One aspartate gives this site its character. It leads a run of three acidic residues, Asp-Glu-Asp, where a helix of the target gives way to a loop. Nearby lie greasy helical surfaces and the chain's C-terminal end. What should a binder place against such a mixture?

The target is a TerB family tellurite resistance protein, with this sequence: MLSMFKRKKREAQAAVAVMTNRDLMQAVVFGAFYVAAADGDLSAAEMAKLEKLISNTPELKGFGPELGNTMDLAEKAFTEGGARILRQRAEKELADLAHSPSDAITVINIMLTIADEDGIGAEEMVILEKSAKIMGLNLKDYL

The starting binder is a 65-residue minibinder, two helices joined by a loop: MSRAERRRKIERMQAITSPFRKRLRRPARRFAKNGNSEADYERFMREKRRLEADFRRQMRRVARQ

Modelled complex:
Amino acid sequence: MLSMFKRKKREAQAAVAVMTNRDLMQAVVFGAFYVAAADGDLSAAEMAKLEKLISNTPELKGFGPELGNTMDLAEKAFTEGGARILRQRAEKELADLAHSPSDAITVINIMLTIADEDGIGAEEMVILEKSAKIMGLNLKDYL
Amino acid sequence: MSRAERRRKIERMQAITSPFRKRLRRPARRFAKNGNSEADYERFMREKRRLEADFRRQMRRVARQ
Repeated sequence: MLSMFKRKKREAQAAVAVMTNRDLMQAVVFGAFYVAAADGDLSAAEMAKLEKLISNTPELKGFGPELGNTMDLAEKAFTEGGARILRQRAEKELADLAHSPSDAITVINIMLTIADEDGIGAEEMVILEKSAKIMGLNLKDYL
Repeated sequence: MSRAERRRKIERMQAITSPFRKRLRRPARRFAKNGNSEADYERFMREKRRLEADFRRQMRRVARQ
């Protein structure tokens, strides 16, 4: 009884933490980098575009240097660990939003915006399908 | 769908997600700070489910477009 209530309280506190924007910020950054690197490459020009798009996201106002530091971590995950390590980290951050549909929708729409720059390719579609599933969304609703 | 059409659809979705996040934040913080019983948890979850149902209804309408 008591341990069950403590678990329920921790779950509610985690839901509050997701709604404090930090988990959203991490999911936006790693999700964006994940789909941008879908073809196995992430140029300096693509990096600059990602940084501008992420920095202009209204839900992420107020993070200051932490946003930049998180983008540096995502770039480092890709340059040091390749697409596989970036995927692993992105999927972890996306999973943290499964209990927050509003944040999940925000992230999938940002990822779609990135993927649809030149038309959504096959690699990007695989990433988008998996990401939506992880967050409890039906991708067709957003295509 | 054109990039402009996608942008407008995303803006309509943001008009639903932003108020929902604000409406849910207060009861969640209240429970996290002051909740100490199963009745408190059930009260929070009822309010959360009510807000989520309204949010999903609004979002389904926009997503179908």

That aspartate is D116 of the target. In the starting model, helix 1 of the binder runs past it, with R6 forming a salt bridge to D116 and R3 reaching E117. Further along, helix 1 meets M19 and V16, while helix 2 covers A12 and I105. Structures and outcomes alike are computed, not measured: each effect on binding is inferred from how a structure prediction model rated the interface.

Problem: Take R3K/S37V/M59F. R3 is near the start of helix 1, S37 in the loop, M59 late in helix 2. Does the variant improve on the parent sequence?

Solution: It ranks far lower, so the parent sequence stays. There, R3 hydrogen-bonds to the backbone of the target's E117, S37 only grazes F5, and M59 packs on I105. The variant has no trustworthy modelled placement, so its new contacts can't be read. Lysine keeps the positive charge, so charge alone doesn't explain the drop, and the three replacements can't be separated.

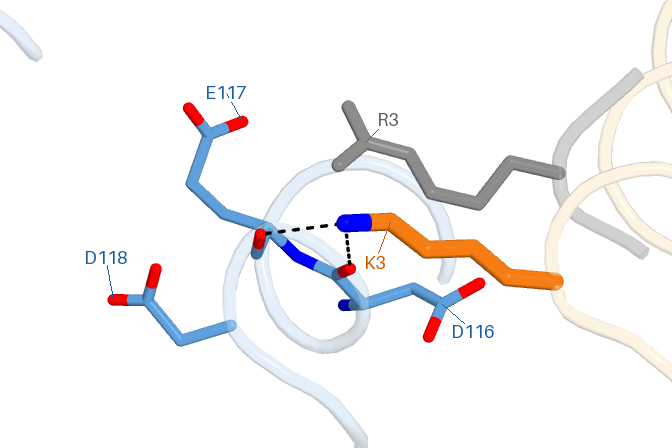
Close-up of R3K, with the old side chain gray, the new one orange, and target residues D116, E117 and D118 blue. These views use one predicted model apiece and draw its polar contacts as dashes; the text goes by what most predictions agree on, which may be fewer bonds.

Problem: Now M13L/F20A, both on helix 1. One replacement swaps a greasy side chain for another; the second trims an aromatic ring to a methyl group. What follows?

Solution: The variant is predicted to bind far more weakly, and the parent sequence is kept. In it, M13 rests on the target's Y142 and F20 on S102. Again the model finds no dependable pose. Losing the bulk of F20 may contribute, but M13L was never tried without it.

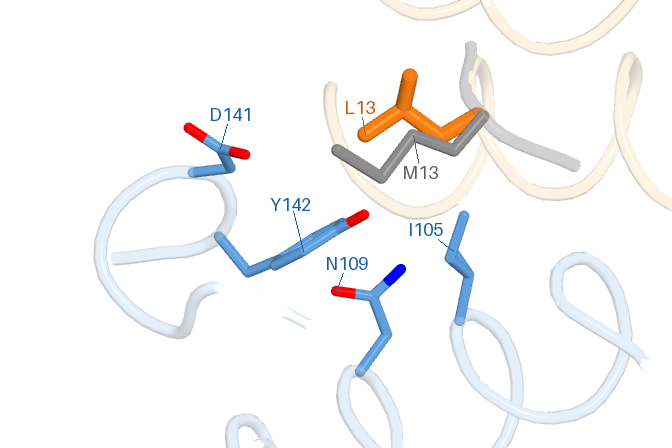
Close-up of M13L, laid onto the earlier design's pose, with target residues I105, N109, D141 and Y142.

Problem: What if helix 2 changes instead, with Y41L/M59I?

Solution: This variant is expected to be a stronger binder, and both replacements carry forward. Y41 had packed on the target's K8 alone; L41 reaches F5, K8 and K9. I59 keeps the contact with I105 that M59 had. Elsewhere, E38 trades its salt bridge with K8 for packing on F5. A plausible reason for the gain is that leucine's greasy side chain suits F5, though the two replacements were tested together.

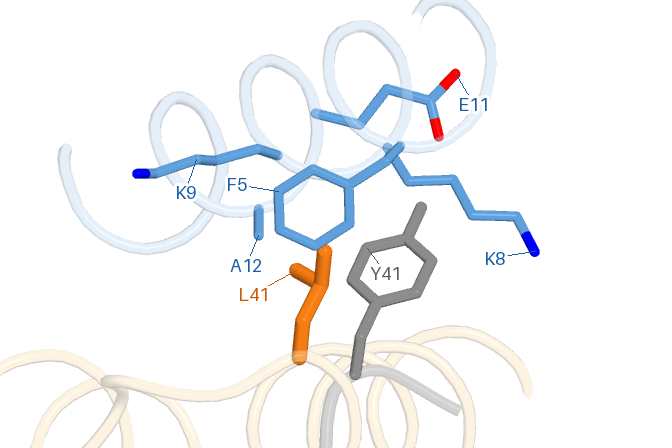
Close-up of Y41L, with target residues F5, K8, K9, E11 and A12.

Problem: With that as the parent sequence, consider R3A/E42R/K48R. R3 loses its charge, E42 reverses its own, and K48 keeps its own. Help or hurt?

Solution: The set is expected to hurt, and it is set aside. A3 no longer holds E117, and R42 gives up the salt bridge that E42 made with the target's K8. R48 leaves A15 and hydrogen-bonds to the backbone of H99 instead. Placing a positive R42 near a positive K8 probably costs something, but the loss at R3 came in the same variant.

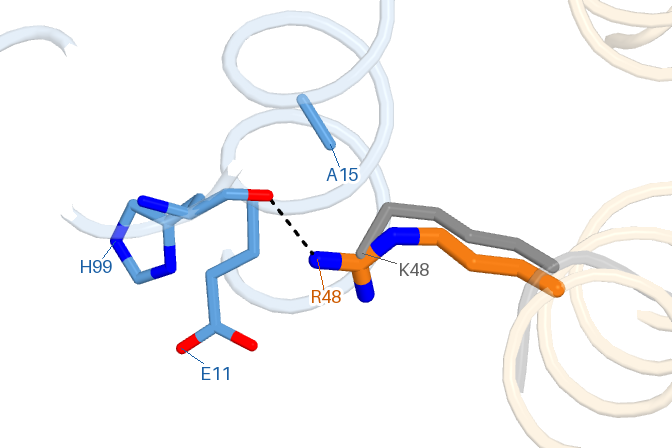
Close-up of K48R, with target residues E11, A15 and H99.

Problem: K9Y/E42M removes a charge from each helix. Can an aromatic ring and a flexible greasy chain take over?

Solution: The complex is predicted to be severely destabilized, and the parent sequence holds. Its K9 hydrogen-bonds to the backbone of D141 and L143, near the target's C-terminus, and its E42 pairs with K8. The variant yields no reliable pose. Both lost charges had partners, which may be why the pair fares so badly; neither can be blamed alone.

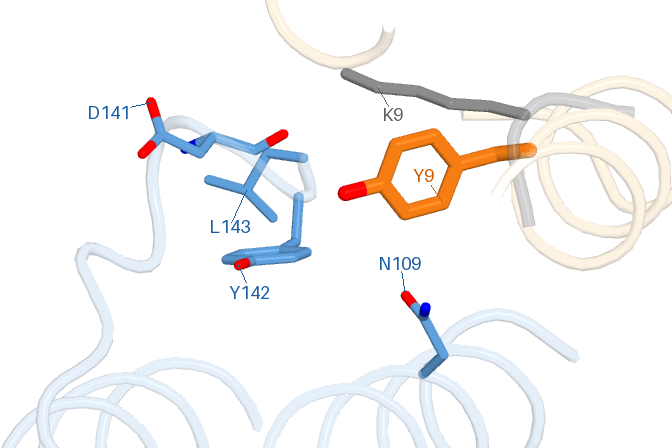
Close-up of K9Y, laid onto the earlier design's pose, with target residues N109, D141, Y142 and L143.

Problem: R3H/A28M/F55Y keeps a ring at position 55 and enlarges position 28. Does the added size pay?

Solution: The variant ranks level with the parent sequence, which is retained. H3 keeps R3's contacts with E117, and Y55 still packs on P101, S102 and I105. M28 touches V16 as well as M19. K9 loses its hydrogen bond to D141, while Q14 gains one to E59. With the main contacts preserved, little net change is unsurprising.

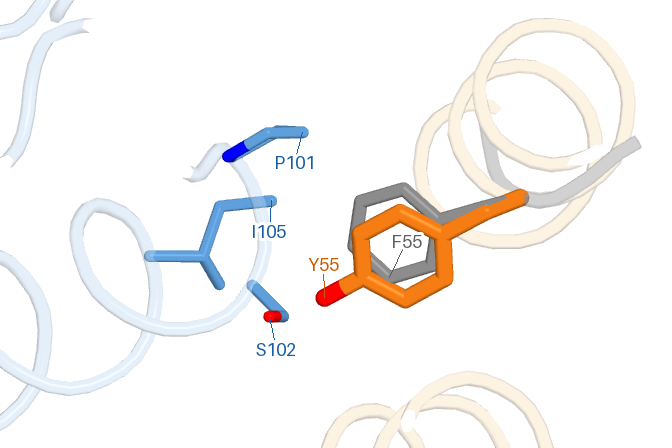
Close-up of F55Y, with target residues P101, S102 and I105.

Problem: R29K/A32V/E38D is a gentle set: two charges are preserved and one small greasy residue grows. Is that enough to matter?

Solution: No clear change is predicted, and the parent sequence remains. K29, like R29, has no steady partner. V32 packs on the target's V16, which A32 had merely brushed, and D38 stays on F5. Against that, L41 loses F5. The small gain at position 32 may be offset there.

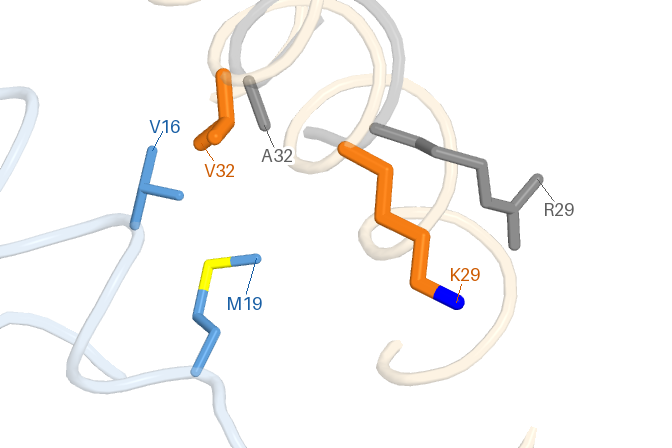
Close-up of A32V and R29K, with target residues V16 and M19.

Problem: R3H/R6P/E38Q returns to the acidic corner. What happens when a proline enters helix 1 there?

Solution: The variant ranks far lower and is dropped. In the parent sequence, R6 forms a salt bridge with D116, packs on L112 and hydrogen-bonds to the backbone of Y142. No credible pose emerges for the variant. Proline disrupts helices and carries no charge, so R6P is a reasonable suspect, though not an isolated one.

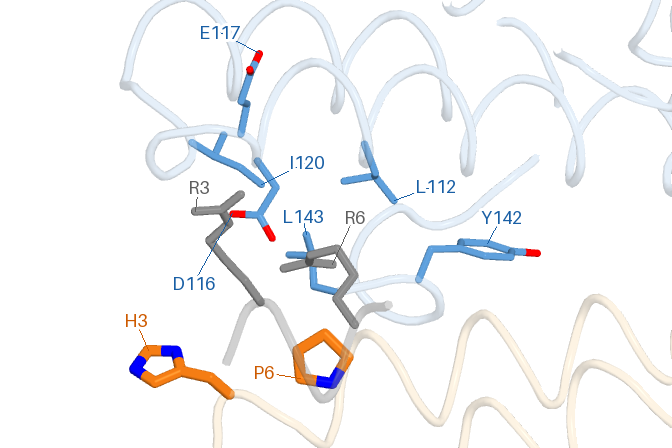
Close-up of R6P and R3H, with target residues L112, D116, E117, I120, Y142 and L143.

Problem: E38K/A63V puts a positive charge near the target's K8 and a slightly larger side chain near D141. Does either shift the balance?

Solution: Together they leave the predicted ranking about where it was, so the parent sequence stands. K38 still packs on F5, as E38 did, and V63 still packs on D141. K9 loses its hydrogen bond to L143, and R6 its packing on D116. The preserved contacts at the two sites fit a neutral result.

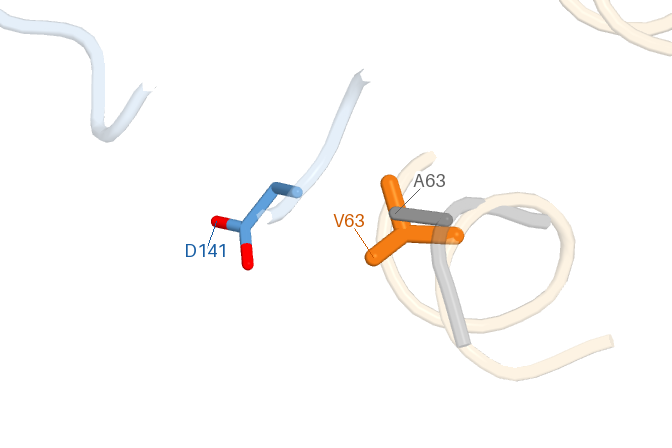
Close-up of A63V, with target residue D141.

Problem: M1V/Q14L/R56L makes two polar positions greasy. Is there anything for them to touch?

Solution: The variant is predicted to bind more tightly, and all three replacements are carried forward. Q14 had no steady partner; L14 packs on T106 and N109. V1 and L56 make only marginal contacts, as their predecessors did. Nearby, I10 gains L112 and M13 gains N109, while R6 loses its hydrogen bond to Y142. Filling the space at position 14 is the likeliest reason, but not a proven one.

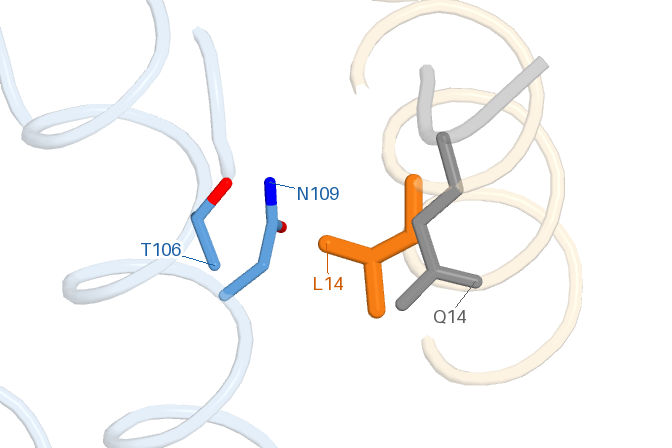
Close-up of Q14L, with target residues T106 and N109.

Problem: If greasy helps there, what about E38L/E52H on helix 2?

Solution: This one is predicted to bind more weakly, and the parent sequence is kept. Yet L38 still packs on F5 and H52 still packs on P101, just as E38 and E52 did. The one recorded loss is R21's packing on E59. The contacts don't account for the drop, though both replacements remove negative charge.

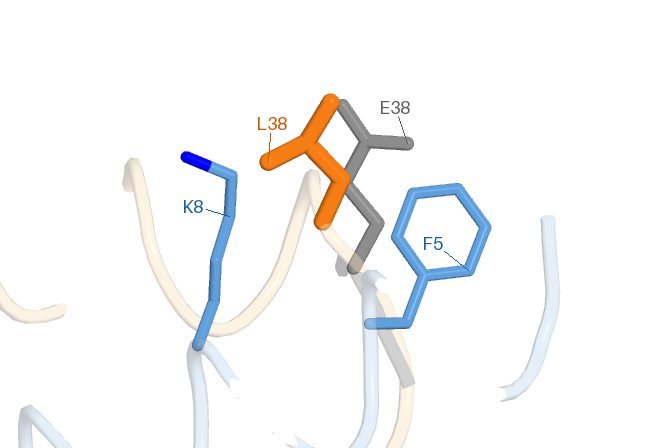
Close-up of E38L, with target residues F5 and K8.

Problem: L14Y/R21Y sets two tyrosines on helix 1. Can they replace a greasy contact and a salt bridge?

Solution: They are expected to help, and both join the parent sequence. R21 had paired with D103 and hydrogen-bonded to N21; Y21 hydrogen-bonds to D103, T106 and the backbone of S102, still packing on L24 and E59. Y14 packs on N109 and I110, and hydrogen-bonds to T113 and the backbone of N109. The whole pose shifts, so the gain isn't purely local. Tyrosine offers both a ring and a polar group, which plausibly suits this mixed surface.

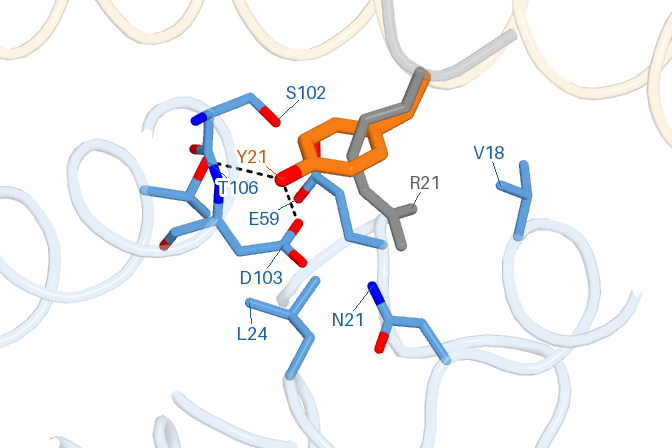
Close-up of R21Y, with target residues V18, N21, L24, E59, S102, D103 and T106.

Problem: R6N/E38S tests the acidic corner again, this time without proline. Does a small polar side chain suffice?

Solution: The variant is predicted to be a far weaker binder, and the parent sequence survives. Its R6 holds D116 by a salt bridge and packs on I120 and L143, while E38 has no steady contact. No firm pose is found for the variant. Losing the positive charge opposite D116 is the likelier cause, although E38S came with it.

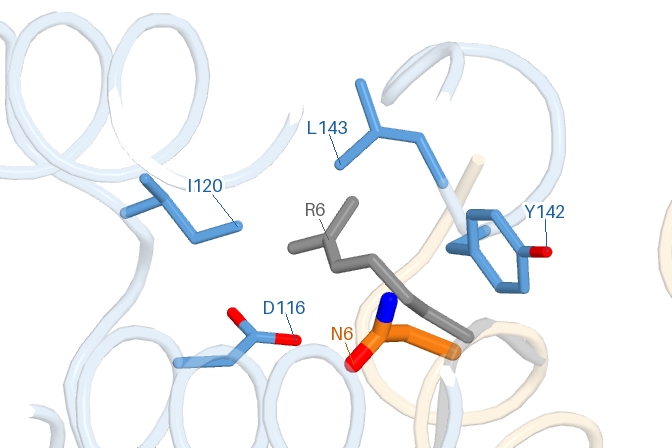
Close-up of R6N, laid onto the earlier design's pose, with target residues D116, I120, Y142 and L143.

Problem: Would a further tyrosine do well in M13Y/F31Q/I59L?

Solution: The set ranks far lower, so it goes no further. Y13 keeps M13's contacts with N109 and Y142, and adds I105 and the backbone of D141. L59 stays on I105. But Q31 abandons A15, and as the pose shifts, Y14 loses its hydrogen bonds to N109 and T113. Polar glutamine probably suits the greasy A15 surface poorly; the individual shares remain unknown.

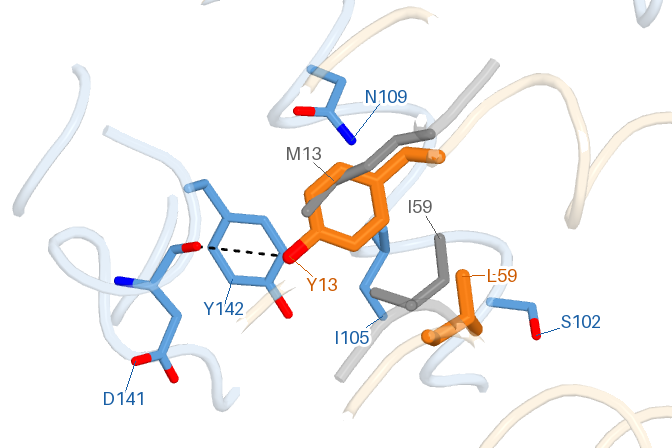
Close-up of M13Y and I59L, with target residues S102, I105, N109, D141 and Y142.

Problem: I10M/R29E/A32L lengthens one greasy side chain, enlarges another and reverses a charge. What is the net effect?

Solution: The variant ranks higher than the parent sequence and replaces it, with all three changes kept. M10 packs on T113 as well as I10's old partner, L112. L32 packs on A15 and V16, where A32 barely made contact. E29 stays against M19, as R29 did. Greater greasy coverage is a sensible explanation, shared between positions 10 and 32.

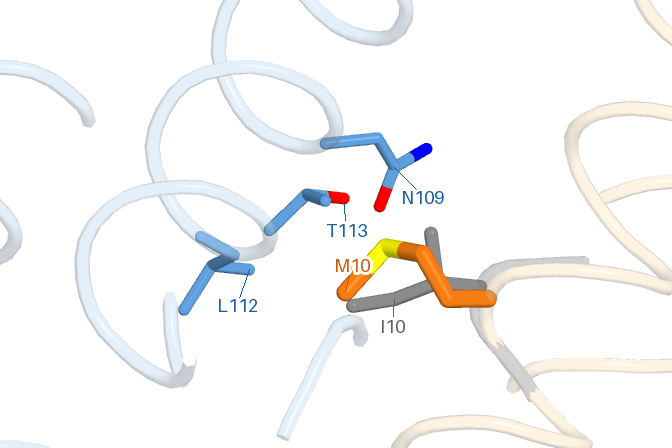
Close-up of I10M, with target residues N109, L112 and T113.

Problem: Finally, K9R/M10V/M13N keeps a charge, shortens one greasy side chain and makes another polar. Can the interface absorb that?

Solution: The predicted complex is badly destabilized, and the parent sequence stays. There, K9 hydrogen-bonds to the backbone of D141 and L143, M10 packs on L112 and T113, and M13 packs on N109 and Y142. The variant has no pose worth reading. Reduced greasy contact at 10 and 13 may matter, but K9R can't be excluded.

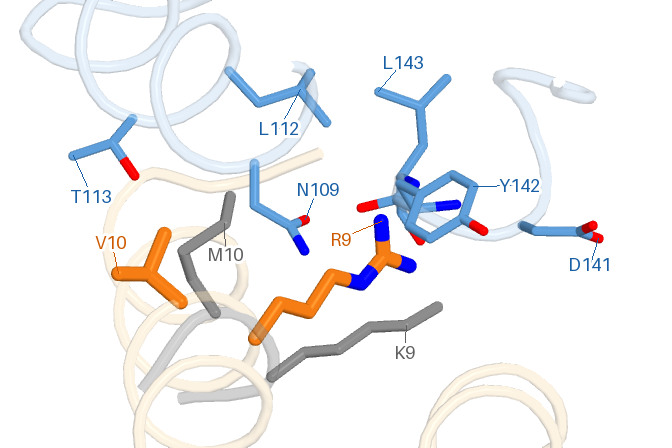
Close-up of M10V and K9R, laid onto the earlier design's pose, with target residues N109, L112, T113, D141, Y142 and L143.

The overall best is therefore the variant that brought in I10M/R29E/A32L, built on the earlier gains. It ranks far higher than the start, with a confident predicted interface: VSRAERRRKMERMYAITSPFYKRLRRPAERFLKNGNSEADLERFMREKRRLEADFLRQIRRVARQ

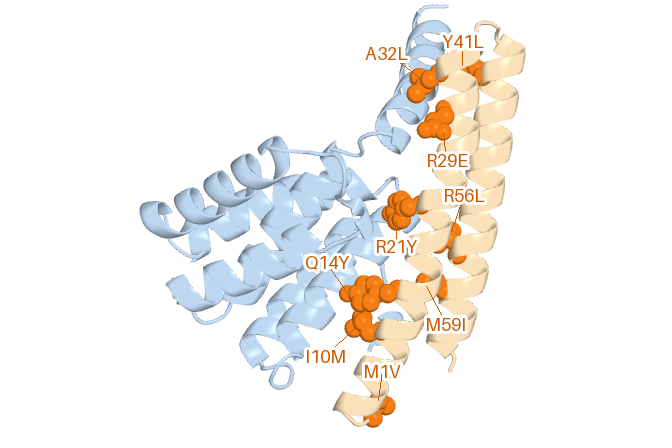
The whole final complex, target pale blue and binder pale orange, with side chains that differ from the start as orange spheres.

What, then, does this target want? At its acidic corner, the predictions favor a positive R6 facing D116; both sets that replaced it fell far. R3 serves E117 nearby, and histidine seems tolerable there. K9 suits the backbone around D141 and L143, and neither tyrosine nor arginine fared well in its place, though always in company.

Along the middle of helix 1, the predictions favor greasy M10 and M13 against L112, N109 and Y142, and tyrosine at 14 and 21, where ring and polar group both find partners. Against A12, A15 and V16, they favor F31 and L32.

On helix 2, L41 belongs over K8 and A12, an aromatic ring at 55 over S102 and I105, and I59 beside I105. E42 looks worth keeping near K8, while position 38 tolerates aspartate or lysine.

What should a design avoid? Proline or a neutral side chain at 6, polar groups facing the alanine-rich surface, and trimming F20 all appear risky. Since most replacements traveled together, these are leanings, not verdicts.